# Swapping side chains on a minibinder for CopZ

The target is the copper chaperone CopZ from Aquabacterium commune.

Target sequence: MLTLDSDMVSRFTVRNLHMNTHPKALAMNAPTQLTTHELQVKGMSCQHCVKAVTQAVLALDAQAQVGVDLPSGQVSVQTQLSREATAAAIADEGYTVVNP

Starting binder: PYELFPSERLRRRIRELMEAIRREGRADEEGYVYRLFLRALRKGRRDEERTREDLREVFPEEQAELRRMAIEILRMILQ

This is the structural model for those sequences.
């Protein structure tokens, strides 16, 4: 009697997962796509706040471009980060993102 | 308000610092300083050195009295 169980499981599990994880189209799309998020942020009153918000985003994406209009509270972030990740970084610093 | 801070002595010290900031013509920075203290209350000693550095940037060496007041408040929060 042949022992087919161990050969099938080993071969099926390891080899197929490697081949399916590198689609060229996904890699070319995700890391080079820049999205601009327009966020309304409450609690910013001075330039120290602008620096704190900017540094929170840069800690996750060092190539992000962050613009802050302090009187309006609008924050413009050009980044490969999702809108949710960007808003979460700002919220973790203690600011409220009105439109996350 | 300062009611999130646990003792009246701590709240009084924070109010005194905020009044001193206003006397310096820096009222727009009160919210930032308040947030630094709130972060320290929430995160405790894990962020202590970052908070100290941020306070030193807000209150540079030539503003030693404001810096001293702020550092003392931070110590009270972290007790």
């Amino acid at each position: 009697m042949l022992t087919l169980d161990s050969d099938m499981v080993s071969r099926f599990t390891v080899r197929n997962l490697h081949m399916n994880t590198h689609p060229k189209a996904l890699a070319m799309n995700a890391p080079t796509q820049l999205t601009t998020h327009e966020l309304q942020v409450k609690g910013m009153s001075c330039q120290h706040c602008v620096k704190a918000v900017t540094q929170a985003v840069l800690a996750l994406d060092a190539q992000a471009q962050v613009g802050v209009d302090l009187p309006s509270g609008q924050v413009s972030v050009q980044t490969q980060l999702s809108r949710e990740a960007t808003a979460a970084a700002i919220a973790d610093e203690g600011y409220t993102v009105v439109n996350p | 308000p300062y009611e999130l801070f646990p003792s009246e002595r701590l709240r009084r010290r924070i109010r005194e610092l905020m009044e001193a900031i206003r006397r310096e013509g820096r009222a727009d920075e009160e919210g930032y300083v308040y947030r630094l203290f709130l972060r320290a209350l929430r995160k405790g000693r894990r962020d202590e050195e970052r908070t100290r550095e941020d306070l030193r940037e807000v209150f540079p060496e030539e503003q030693a009295e404001l810096r001293r007041m702020a550092i003392e408040i931070l110590r009270m929060i972290l007790q």

All structures and binding effects here are computed predictions, and none is a measurement.

## Tyr32Gln

Is Tyr32Gln a gain or a loss for binding?

Prediction: Seemingly a large loss. Tyr32, on the binder's second helix, rests against the target's Cys46, His48 and Cys49. With glutamine there, no reliable bound arrangement emerges. A broad aromatic ring probably covers this patch in a way that a flexible amide cannot. The starting design remains the baseline.

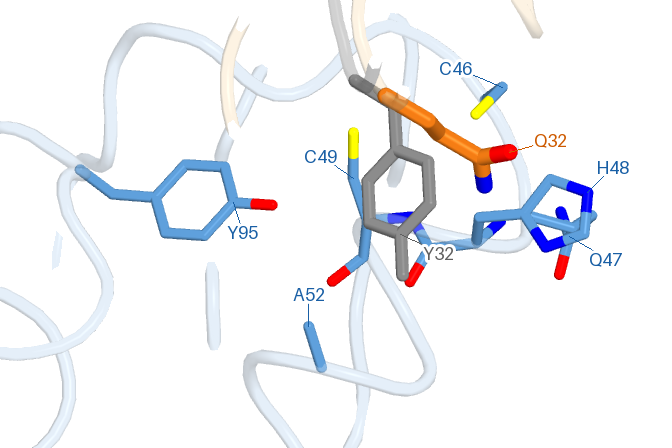
Tyr32Gln overlaid on the baseline pose near target Cys46, His48 and Cys49, with the old side chain gray, the new one orange and target residues blue. Dashes in these pictures mark polar contacts in a single prediction; the text goes by what most predictions agree on, which may be fewer bonds.

## Gly31Asp

How does Gly31Asp affect the favourability of binding?

Prediction: It goes down. Gly31, also on helix 2, only grazes the target's Ser45. Aspartate brushes both Ser45 and Gly43 of that loop but forms no hydrogen bond, so it may be bringing a charge to the interface without a partner to compensate.

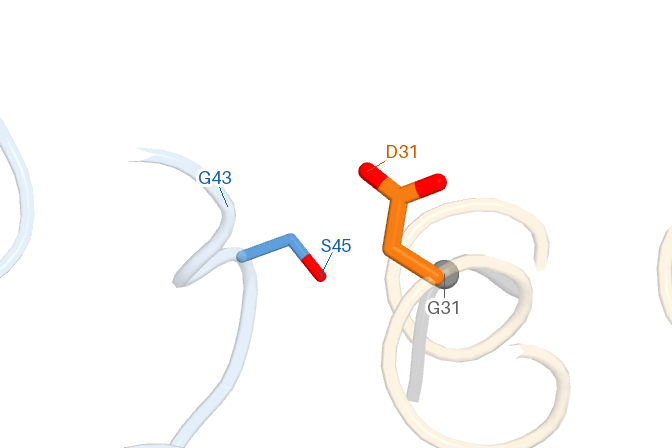
Gly31Asp beside target Gly43 and Ser45.

## Arg35Tyr

Does Arg35Tyr help or harm binding?

Prediction: It harms it greatly. From helix 2, Arg35 hydrogen-bonds to the target's Gly43 backbone and Tyr95 while lying against Gly94 and Tyr95. The tyrosine design has no dependable docking position. A rigid ring probably cannot match arginine's reach and multiple hydrogen-bond donors, which link two target loops.

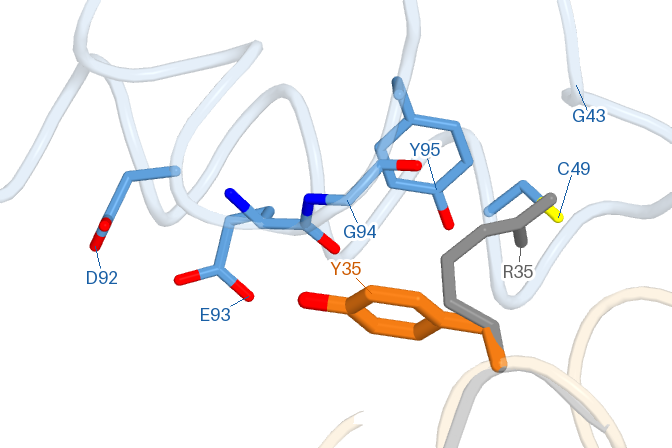
Arg35Tyr overlaid on the baseline pose near target Gly43, Gly94 and Tyr95.

## Val58Ile

Would you call Val58Ile a gain or a loss?

Prediction: Seemingly a wash. Valine on helix 3 sits against the target's His48, and isoleucine does the same. Both are branched and hydrophobic, and the extra carbon appears to add little. The baseline keeps valine.

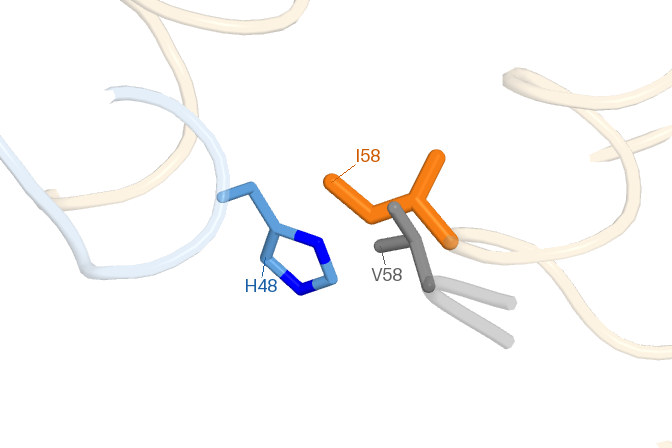
Val58Ile beside target His48.

## Arg42His and Glu57Val

What do Arg42His and Glu57Val together do to the favourability of binding?

Prediction: It falls. On helix 2, Arg42 lightly touches the target's Asp92, while histidine makes no lasting contact. On helix 3, Glu57 forms a salt bridge with the target's Lys51, while valine merely skims His48. Losing that charge pair is a plausible cause, but the two swaps cannot be judged separately.

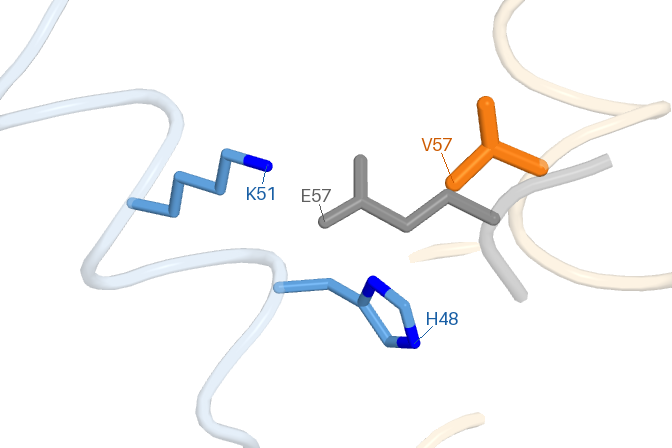
Glu57Val near target His48 and Lys51.

## Arg35Glu

Put plainly, does Arg35Glu help or harm?

Prediction: It harms binding badly, leaving no credible complex. Glutamate cannot donate arginine's hydrogen bond to the target's Gly43 backbone, and it brings negative charge near the target's Glu93. Taken with the tyrosine result, this suggests the site needs a long, positively charged donor.

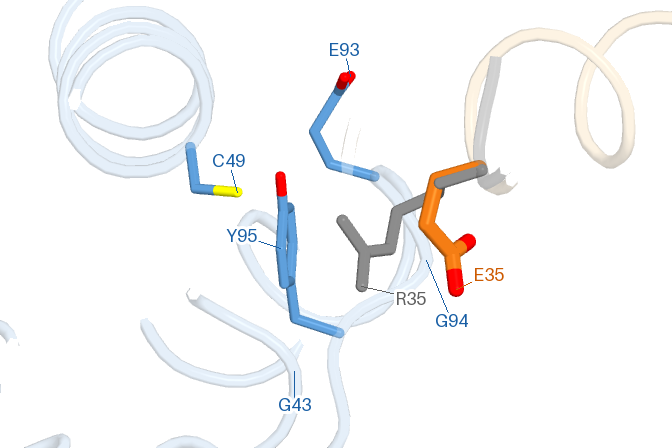
Arg35Glu overlaid on the baseline pose near target Gly43, Glu93, Gly94 and Tyr95.

## Asp47Glu

Does binding gain or lose from Asp47Glu?

Prediction: It appears to lose heavily. Asp47, on helix 3, has no persistent contact with the target, yet lengthening it by one carbon leaves the binder without a convincing placement. The contacts do not explain this.

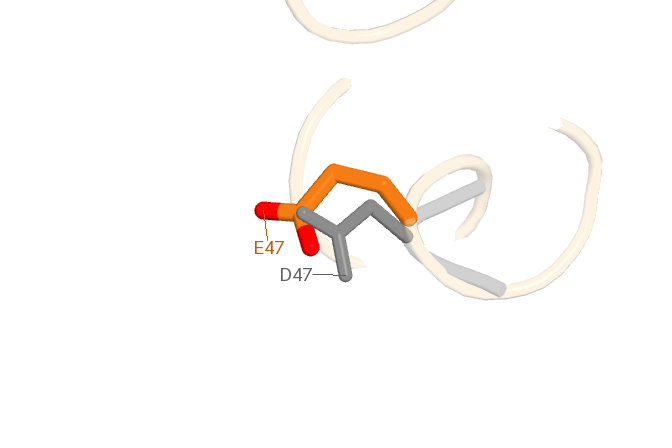
Asp47Glu overlaid on the baseline pose, with no target residue close enough to draw.

## Lys43Gln

How does the favourability of binding respond to Lys43Gln?

Prediction: It goes up. The binder's Lys43, on helix 2, forms a salt bridge with the target's Asp92, whereas glutamine holds no stable contact in this design. The contacts alone do not account for the gain, though a neutral residue might ease repulsion among the binder's nearby arginines. This design becomes the baseline.

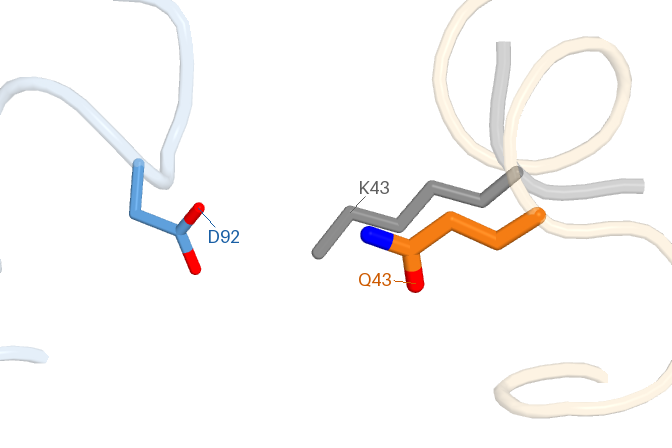
Lys43Gln near target Asp92.

## Glu29Tyr and Glu53Arg

Do Glu29Tyr and Glu53Arg help or harm as a pair?

Prediction: They harm binding severely. In the baseline, Glu29 on helix 2 leans on the target's Cys46 and His48 and hydrogen-bonds to His48. Glu53, on helix 3, has no regular target partner. The new design finds no trustworthy fit, and either the bulky ring or the charge reversal could be responsible.

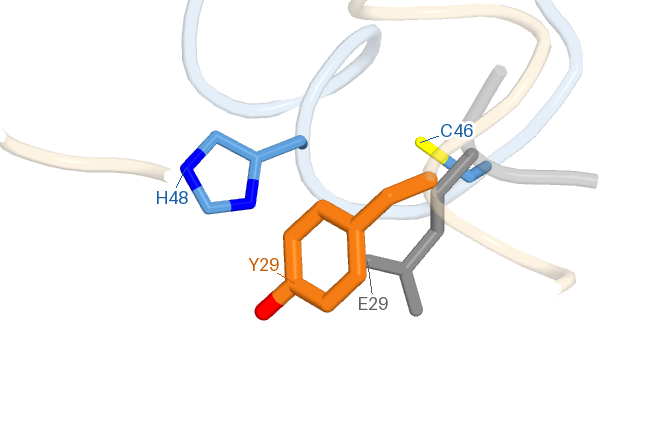
Glu29Tyr near target Cys46 and His48.

## Glu29Tyr and Glu65Arg

Is Glu29Tyr with Glu65Arg a gain or a loss?

Prediction: Seemingly a large loss, again without a well-defined complex. This design also replaces the glutamate that meets the target's Cys46 and His48, while Glu65, on helix 4, has no lasting contact to give up. The shared tyrosine is a suspect, but both pairs also turn an acid into a base.

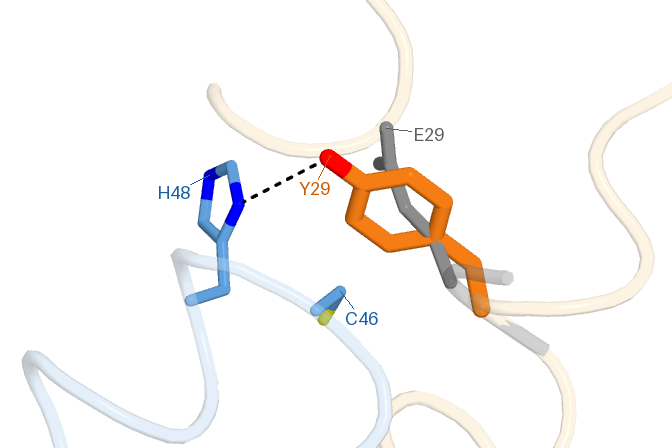
Glu29Tyr beside target Cys46 and His48.

## Gly31Asn and Asp47Ser

What happens to the favourability of binding with Gly31Asn and Asp47Ser?

Prediction: It rises sharply. Gly31 has no consistent contact in the baseline, but Asn31 hydrogen-bonds to the target's Gly43 backbone and to Ser45, and nestles against Ser45. Binder position 47 stays out of steady contact as either aspartate or serine.

The surrounding interface shifts too. The binder's Arg35 now presses on target Gly43 and hydrogen-bonds to the Gly94 backbone, and the binder's Leu38 settles against Gly94. Meanwhile, its Asp28 loses a backbone hydrogen bond to target Ser45, and its Glu29 lifts off Cys46 and His48.

Asparagine is about the size of the aspartate tried earlier, but it is neutral and can donate hydrogen bonds, which may suit this loop better. Still, neither swap is tested alone, so the credit belongs to the pair. Both carry forward into the new baseline.

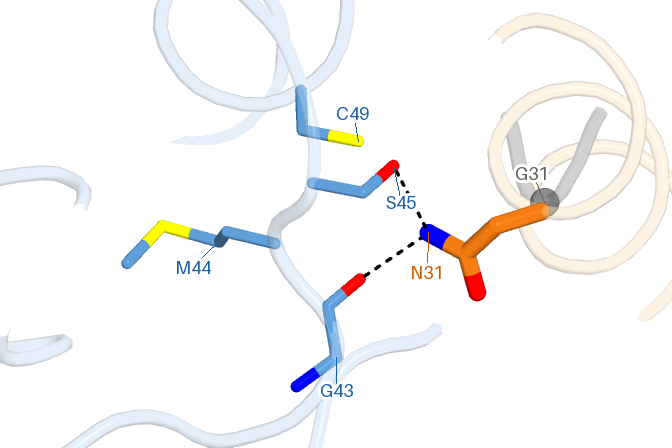
Gly31Asn beside target Gly43, Met44, Ser45 and Cys49.

## Glu29Tyr and Val58Pro

Is binding helped or harmed by Glu29Tyr with Val58Pro?

Prediction: It is greatly harmed, and no reliable docking emerges. In this baseline, Glu29 has no steady hold on the target and Val58 only grazes its His48. Proline lacks the backbone hydrogen that helices rely on, so it may distort helix 3, although the tyrosine could contribute as well.

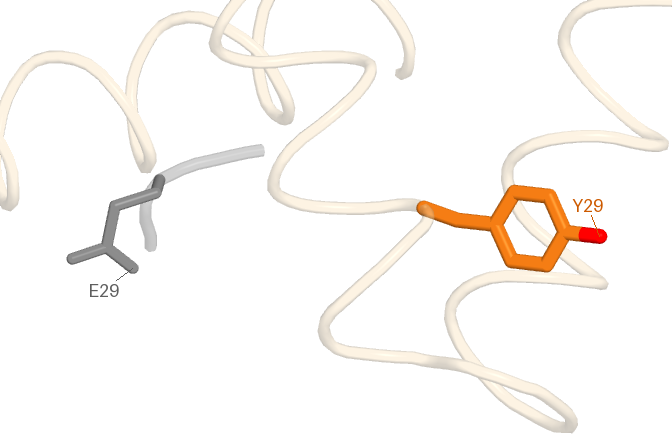
Glu29Tyr overlaid on the baseline pose, with no target residue close enough to draw.

## Arg26Leu

Should we expect a gain or a loss from Arg26Leu?

Prediction: A large loss. Neither side chain at this binder loop position keeps contact with the target. Elsewhere, the binder's Glu29 gains a hydrogen bond to His48, but Arg35 loses its bond to the target's Gly43 backbone and Leu38 leaves Gly94. The loop arginine may help position helix 2 indirectly.

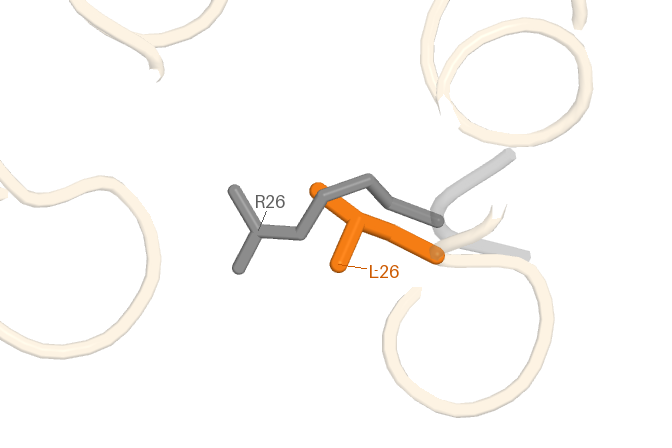
Arg26Leu, with no target residue close enough to draw.

## Glu29Tyr

How does Glu29Tyr alone affect the favourability of binding?

Prediction: It goes down. Tyrosine lies against the target's His48, where the baseline glutamate has no lasting contact. The binder's Gln43 also gains packing and a hydrogen bond with target Asp92, and its Arg46 forms a salt bridge there. However, Arg35 loses its hydrogen bond to the target's Gly43 backbone. The ring may nudge the binder into a poorer position, which would also fit the losses in the paired designs.

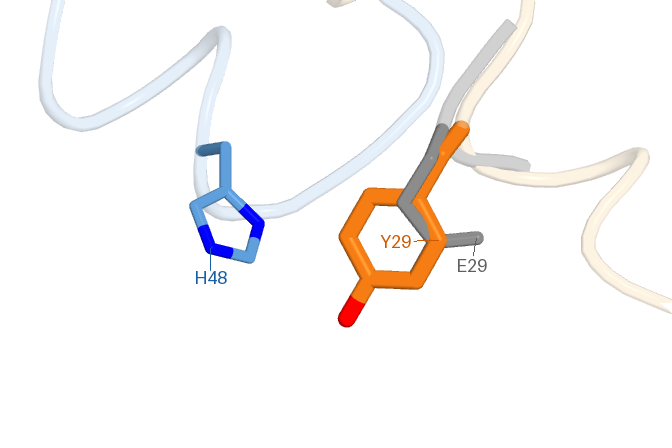
Glu29Tyr beside target His48.

## Tyr32Gln and Arg50Leu

Do Tyr32Gln and Arg50Leu together help or harm?

Prediction: They harm binding greatly, leaving no dependable complex. The baseline's Tyr32 covers target His48 and Cys49, and Arg50 on helix 3 forms a salt bridge with target Glu93 that leucine cannot make. Tyr32Gln alone is already very damaging in the starting design, so the separate cost of Arg50Leu is unknown.

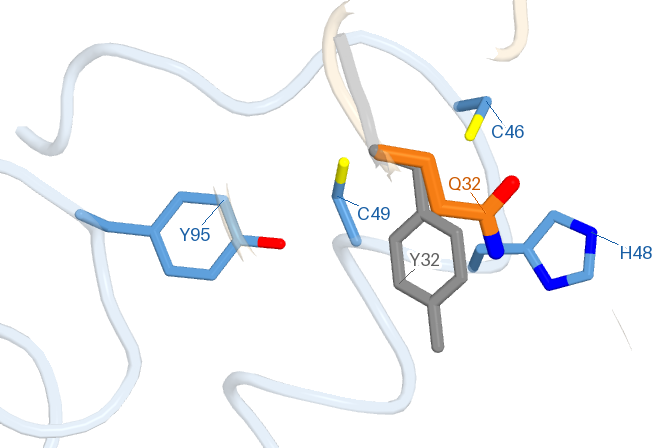
Tyr32Gln overlaid on the baseline pose near target Cys46, His48, Cys49 and Tyr95.

## Ile71Glu

Does Ile71Glu count as a gain or a loss?

Prediction: Seemingly a large loss. Neither residue at this helix 4 position keeps contact with the target, yet the binder's Arg35 again loses its bond to the target's Gly43 backbone. Replacing a hydrophobic side chain with a charged one may disturb the packing between the binder's helices.

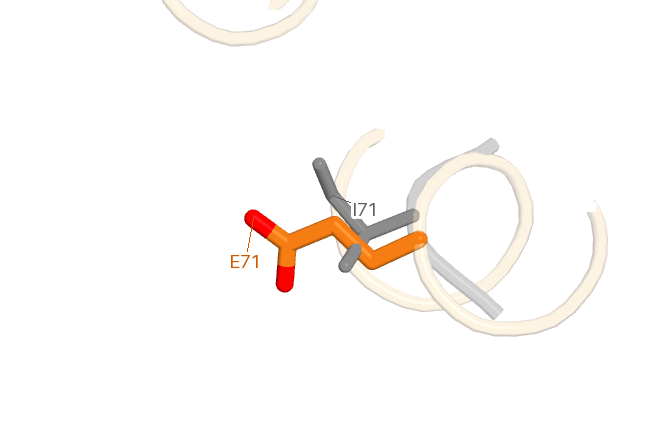
Ile71Glu, with no target residue close enough to draw.

## What CopZ wants from a binder

The best design carries Gly31Asn, Lys43Gln and Asp47Ser. It is predicted to bind far better than the start, with a confidently modelled interface.

Final binder: PYELFPSERLRRRIRELMEAIRREGRADEENYVYRLFLRALRQGRRSEERTREDLREVFPEEQAELRRMAIEILRMILQ

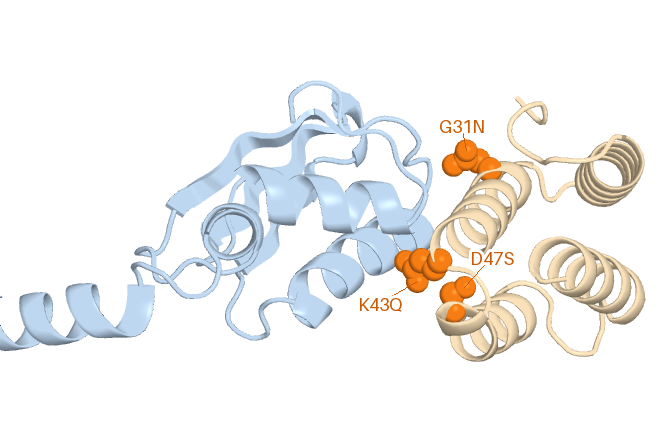
The final complex, with the target pale blue, the binder pale orange and the side chains that differ from the start as orange spheres.

The predictions favor an interface carried mainly by helix 2. They point to an aromatic ring at binder position 32, over target His48 and Cys49, and an arginine at 35, bonding to the target's Gly43 and Gly94 backbones and resting on Tyr95. Beside them, the neutral amide of Asn31, favored together with Ser47, engages target Gly43 and Ser45. The binder's Leu38 adds a hydrophobic surface against Gly94.

Along the target's acidic edge, the final model pairs binder Arg39 and Arg50 with Glu93, while binder Arg42 and Gln43 hydrogen-bond to the backbones of Ala91 and Asp92, respectively. Glutamine is preferred to lysine at binder position 43, so a possible salt bridge is not always the better choice. Valine and isoleucine look interchangeable at 58.

The predictions argue against replacing the binder's Tyr32 or Arg35, and against tyrosine at 29, aspartate at 31 or glutamate at 47. They also favor keeping Arg26 and Ile71, which seem to matter without touching the target. Arg35's bond to the target's Gly43 backbone deserves particular attention, since it disappears in several designs predicted to bind less well.